Mutating an antibody Fv against a Paraburkholderia carboxypeptidase-like regulatory domain-containing protein

Target sequence: MNKYPLVLEFVGRTDAGNDYLADVPVTISDSHGKDLLSTKSDGPFMLVSLPHGRYVVTATYNGNTRHREVNITGTMHAHEIFAWPM

Starting Fv (heavy chain HC and light chain LC, each numbered sequentially): VH: QVQLQQSGPGLVKPSQTLSLTCGISGDSASLSGYRWNWLRQSPSRGLEWLGRTFVFRRVYNDYAVSMKSRITINPDTSRNQFSLQLNSVTPEDTAVYYCARFISVVTIFGTIVDYVWGRGTLVTVSS VL: QSVLTQPPSASGTPGQRVTISCSGSSSNIGRSKVNWYQQVPGKPPKLLIYYNNNRPSGVSDRFSGSKSGTSASLAISGLQSEDEADYYCEALDGSLRSPVFGGGTKLTVL

All structures and binding effects described here were computed, and none was measured.

1. The first mutant carried HC R58S, at a CDR-H2 position where the arginine had no steady contact with the target. The resulting interface was predicted to be about as stable as before. Serine found no partner either, so the long, charged side chain had probably been contributing little. The starting Fv remained the best design so far.

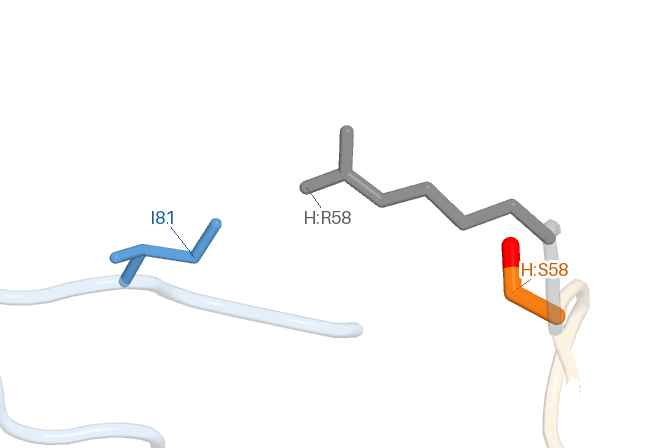
HC R58S near target I81, with the old side chain in gray, the new one in orange and the target in blue. These views use one predicted model apiece and draw its polar contacts as dashes; the description keeps to bonds found in a majority of the models.

2. LC S32A removed a hydroxyl from CDR-L1, where the serine only grazed target D42. The computed effect on binding was essentially nil. Alanine made no lasting contact, while LC L96 picked up some packing against target L21. The serine's approach to D42 was presumably too marginal to matter, and the mutation was not kept.

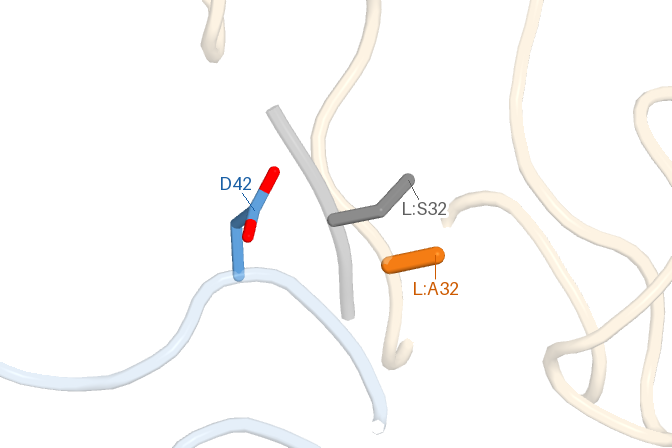
LC S32A beside target D42.

3. HC Y60W enlarged a CDR-H2 aromatic that lay just within reach of target E9 and H79. Modeling suggested that the Fv retained its affinity. The tryptophan packed against target Y20 and F45, and HC R57 came to rest on target H79. These added contacts brought no clear predicted benefit, so the tyrosine stayed.

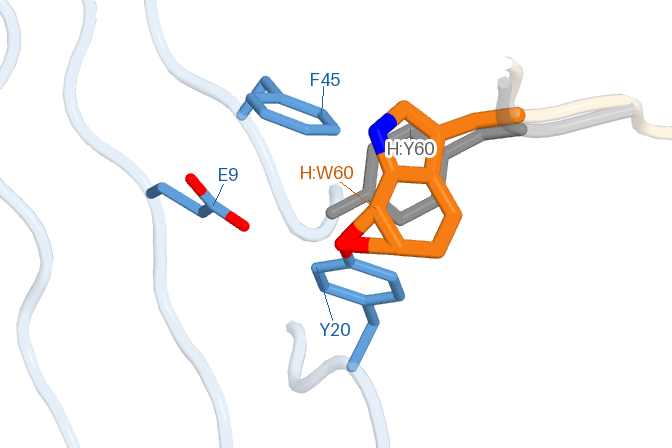
HC Y60W with target E9, Y20 and F45, the old binder superposed on the new pose.

4. HC S104P put a proline into CDR-H3, replacing a serine that brushed target L47. Our model estimated that this diminished binding, and it was dropped. Proline brushed L47 in much the same way, so the contacts did not explain the loss. My guess is the backbone: proline restricts its torsion angles and lacks an amide hydrogen, and just two residues along, HC V106 had to pair its main chain with a target strand.

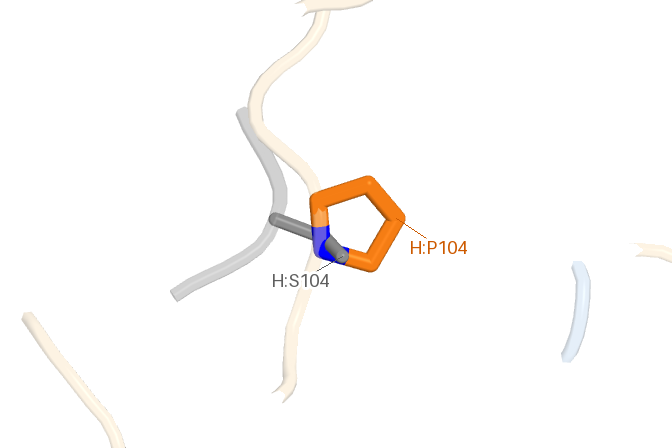
HC S104P, with no target residue close enough to be drawn.

5. In CDR-L3, LC L92K exchanged a leucine at the fringe of target D42 for a lysine. The prediction came out better, making this mutant the best design so far. One might expect a salt bridge to D42, but the lysine had no steady target contact. The new interactions were on the other chain, where HC R57 packed against target H79 and hydrogen-bonded to it. A small shift in pose or longer-range attraction to the aspartate could be responsible, though the contacts established neither.

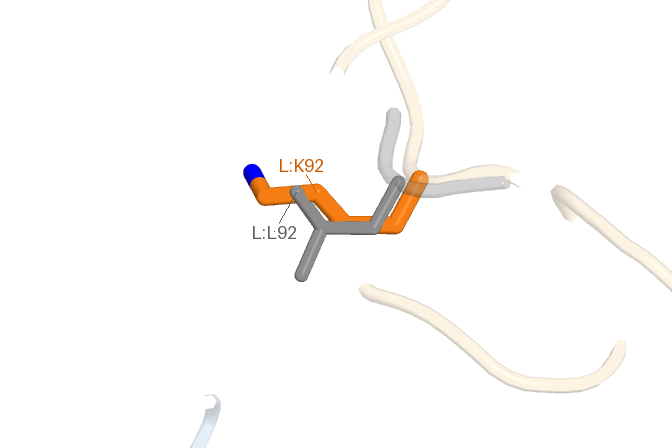
LC L92K, the old binder superposed on the new pose, with no target residue near enough to show.

6. HC F54R, made with LC K92 now in place, replaced a CDR-H2 phenylalanine that packed on target F45. The complex was predicted to be less tight than that of the best design so far. Arginine still lay against F45, but HC R35 lost its hydrogen bond to the F45 backbone, and HC R57 let go of target H79. New packing of HC F56 on target L47 and HC Y60 on target H79 did not compensate. A flexible, charged side chain was probably a poor substitute for a ring against this hydrophobic surface, and F54 was retained.

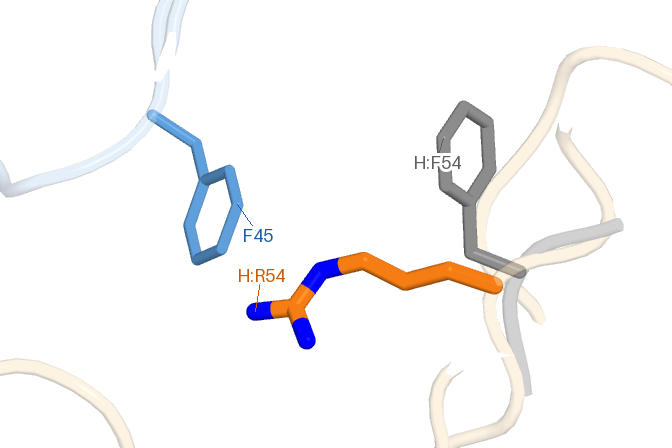
HC F54R against target F45, the old binder superposed on the new pose.

7. HC G33L added a side chain to CDR-H1, where the glycine had made only glancing contact with target L47. The modeled interface became more stable. Leucine packed against target P5, L47 and H77, apparently filling space that glycine had left empty beside a largely nonpolar patch. Elsewhere, HC I103 settled onto target L47, HC V106 gained packing on target V48, and HC R52 hydrogen-bonded to target Y20, while HC I108 drew away from target L36. This mutant, carrying both HC G33L and LC L92K, became the best design so far.

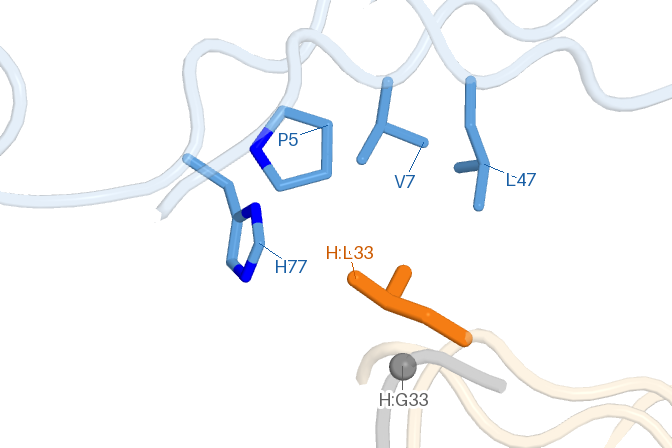
HC G33L among target P5, V7, L47 and H77.

8. HC R35L changed the CDR-H1 arginine that hydrogen-bonded to the backbone of target F45. No net effect on binding was predicted. Leucine could not make that bond and formed no steady contact in its place. The bond may have been worth little once the cost of desolvating and ordering an arginine was paid. The best design so far kept R35.

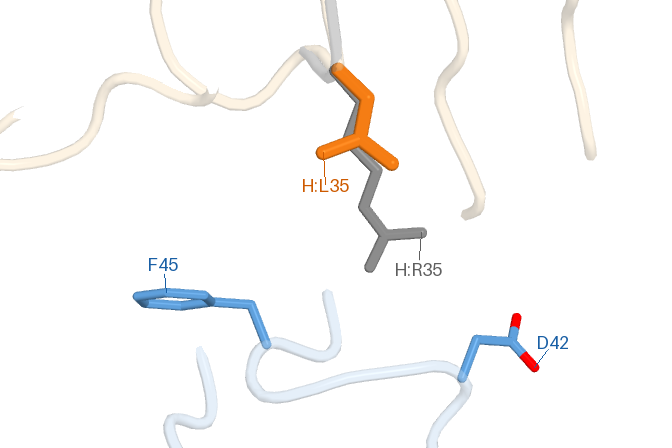
HC R35L near target D42 and F45.

9. HC Y60F removed the hydroxyl from a tyrosine that by now packed on target F45. In the model, the Fv held on to its affinity. Phenylalanine packed on F45 just as tyrosine had, suggesting that the ring supplied the contact and the hydroxyl was dispensable. Together with the earlier tryptophan mutant, this pointed to a position that accepts any of these aromatics. Y60 was left in place.

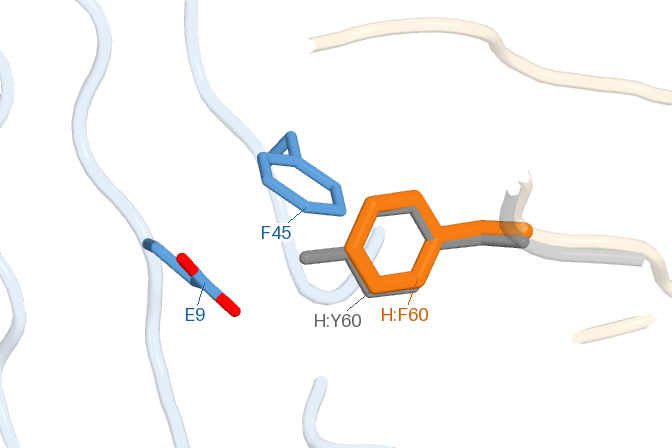
HC Y60F with target E9 and F45.

10. LC L96G stripped the side chain from a CDR-L3 residue that rested on target A22 and D23. We estimated that binding was unchanged. Glycine only skimmed target A22, D23, D42 and G43, but its surroundings rearranged. LC R31 formed a salt bridge with target D23, and LC R97 traded its packing on target Y20 for a hydrogen bond to that residue's backbone. HC Y60 also packed on Y20, while HC R52 lost its bond to it. The gains plausibly offset the losses, and the mutation was not carried forward.

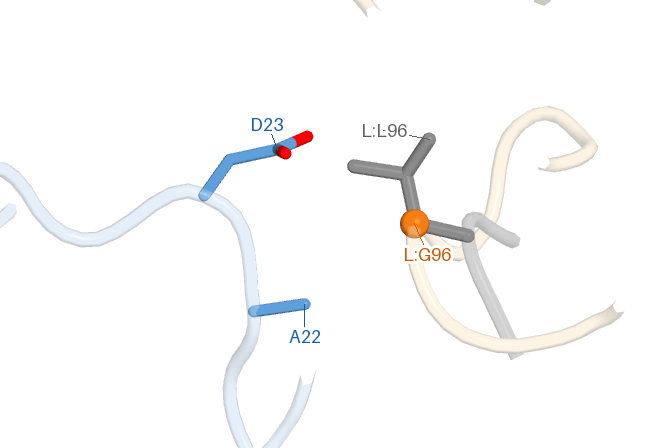
LC L96G beside target A22 and D23.

11. HC V106M altered a well-embedded CDR-H3 residue. The valine packed against target L37, T39, M46 and V48, and its main chain hydrogen-bonded to the backbone of target L47 and S49. The computed verdict was worse. Methionine preserved the backbone bonds and the packing on M46 and V48 but lost L37 and T39, and renewed contact between HC I108 and target L36 did not make up for it. A compact, beta-branched side chain favors strand geometry and probably fitted this site better than a long, flexible one, so valine stayed.

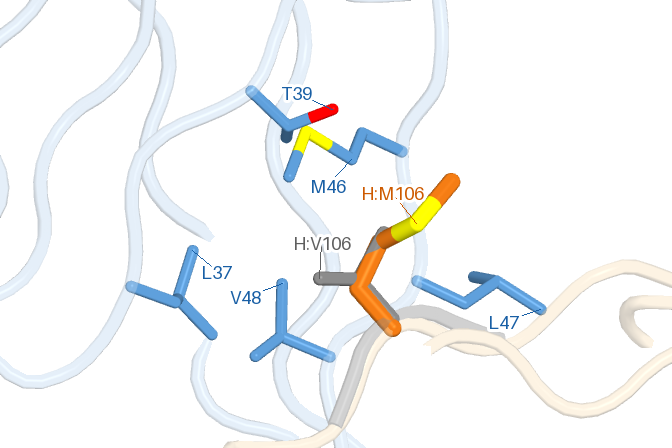
HC V106M among target L37, T39, M46, L47 and V48.

12. HC F56Y added a hydroxyl to the CDR-H2 ring that sat against target V7, H77 and H79. This complex was modeled as binding less tightly than the best design so far. Tyrosine kept V7 and H79 but lost H77. HC L33 and I103 both came off target L47, and HC R52 lost its hydrogen bond to target Y20. The hydroxyl gained no bonding partner on the target, and making room for it may have disturbed the neighboring hydrophobic packing. The mutation was discarded.

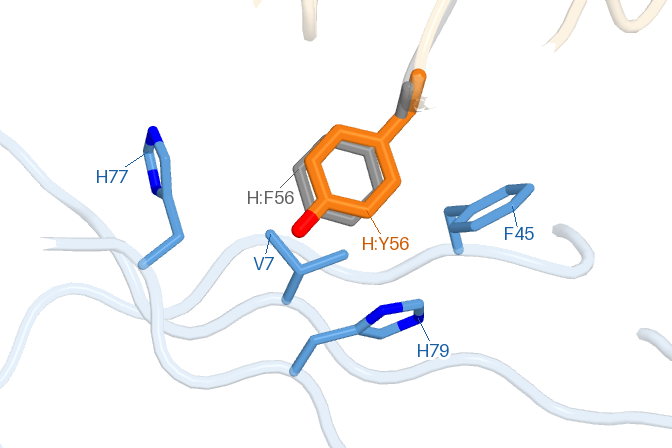
HC F56Y with target V7, F45, H77 and H79.

13. HC I108V shortened a CDR-H3 side chain that only lightly touched target L36, L37 and L50. The interface was predicted to be as stable as it had been. Valine made the same faint contacts, so the extra carbon of isoleucine was probably doing little at this edge of the site. The best design so far was unchanged.

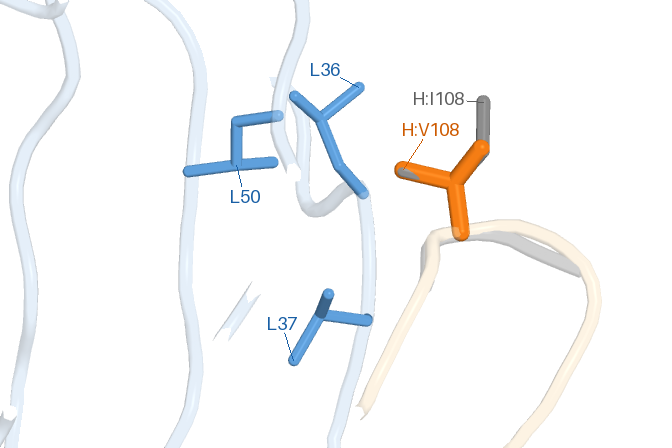
HC I108V near target L36, L37 and L50.

14. HC R35K returned to the arginine bonded to the backbone of target F45, this time preserving the positive charge. The expected consequence for binding was negligible. Lysine, like leucine before it, lost the hydrogen bond and made no steady contact. With charged and nonpolar replacements faring alike, neither the bond nor the charge seemed essential. Arginine was retained.

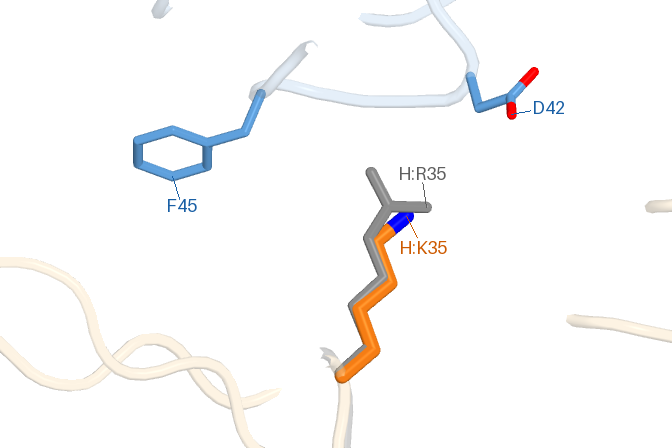
HC R35K near target D42 and F45.

15. LC Y51I replaced the CDR-L2 tyrosine that hydrogen-bonded to target D42. Modeling indicated that affinity was maintained. Isoleucine had no stable contact with the target, and nothing took over the bond. D42 lies in a loop, where water could plausibly satisfy its carboxylate about as well as the tyrosine did. This mutation was not adopted either.

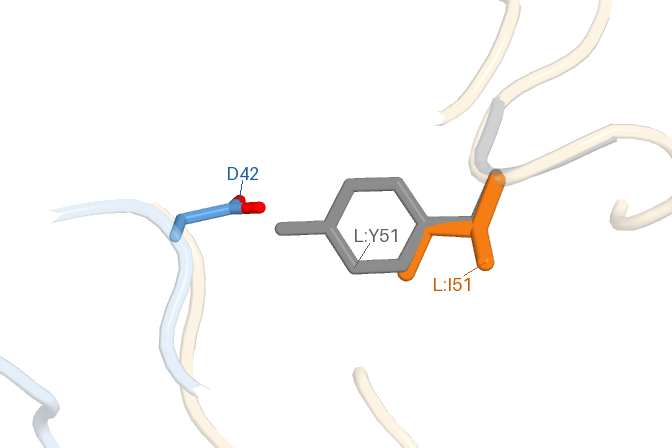
LC Y51I beside target D42.

16. HC F54W put a larger ring in place of the phenylalanine packed on target F45. By our model's estimate, binding did not change, and F54 stayed. Tryptophan spread across target G43, P44 and F45. HC L33 gained packing on target V7, HC F56 reached target F45, and HC R58 formed a salt bridge with target E9. Against that, HC I103 left target L47, and the hydrogen bonds from HC R52 to target Y20 and from LC Y51 to target D42 disappeared. Compared with the arginine mutant, this suggested that the position favors an aromatic, with extra size merely trading some contacts for others.

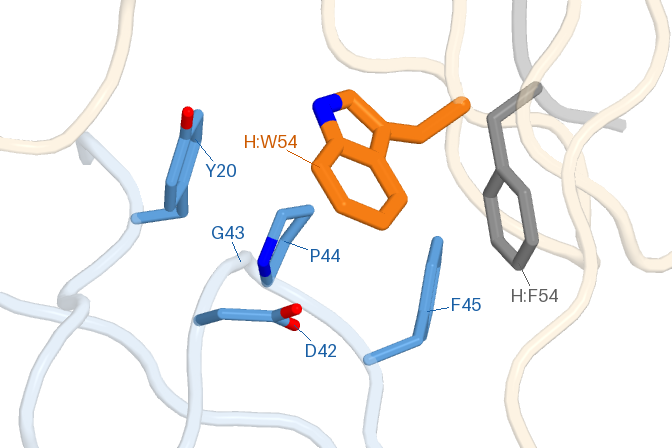
HC F54W with target Y20, D42, G43, P44 and F45.

17. HC V105L lengthened a CDR-H3 side chain that packed along target L47, V48 and S49. The predicted call was no difference. Leucine kept those contacts and also reached target M1, while HC R35 lost its bond to the backbone of target F45. There seemed to be room here for a larger aliphatic residue but little reward for it, and the mutation was not kept.

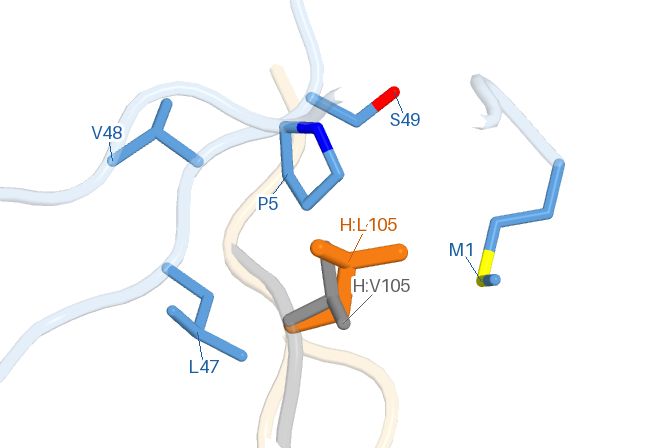
HC V105L with target M1, P5, L47, V48 and S49.

The best design overall was mutant 7, which combined HC G33L with LC L92K. Its interface was modeled with confidence, and it was predicted to bind far better than the starting Fv.

Final sequence: VH: QVQLQQSGPGLVKPSQTLSLTCGISGDSASLSLYRWNWLRQSPSRGLEWLGRTFVFRRVYNDYAVSMKSRITINPDTSRNQFSLQLNSVTPEDTAVYYCARFISVVTIFGTIVDYVWGRGTLVTVSS VL: QSVLTQPPSASGTPGQRVTISCSGSSSNIGRSKVNWYQQVPGKPPKLLIYYNNNRPSGVSDRFSGSKSGTSASLAISGLQSEDEADYYCEAKDGSLRSPVFGGGTKLTVL

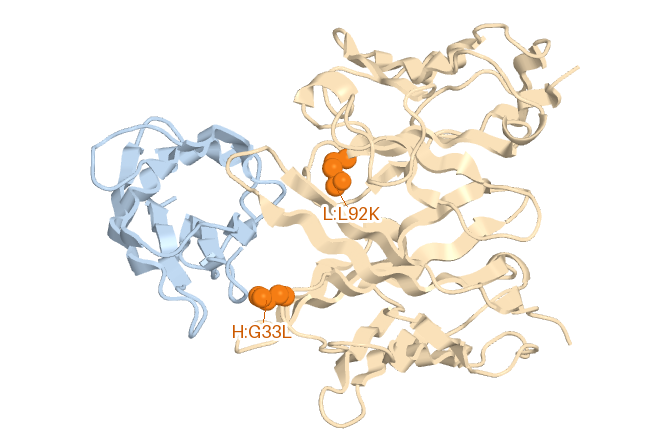
The final complex, with the target in pale blue, the binder in pale orange and the side chains that differ from the start as orange spheres.

For this target, the predictions favor hydrophobic heavy-chain packing on and around the strand running from F45 to S49. HC 106 pairs its backbone with that strand and prefers a compact valine, while HC 105 can be valine or leucine. Leucine at HC 33 does better than glycine against target P5, L47 and H77. CDR-H2 is best served by phenylalanine at HC 56, facing target V7, H77 and H79, and by phenylalanine or tryptophan at HC 54, facing target F45. Lysine is favored over leucine at LC 92, although its effect appears indirect.

The changes to avoid, by these predictions, are proline at HC 104, methionine at HC 106, arginine at HC 54 and tyrosine at HC 56. The hydrogen bonds from HC R35 and LC Y51 each appear expendable, and HC 58, 60 and 108 and LC 32 and 96 tolerated the substitutions tried. Adding contacts did not reliably improve predicted binding, and the clearest direct gain came from placing a hydrophobic side chain where there had been none, next to target L47.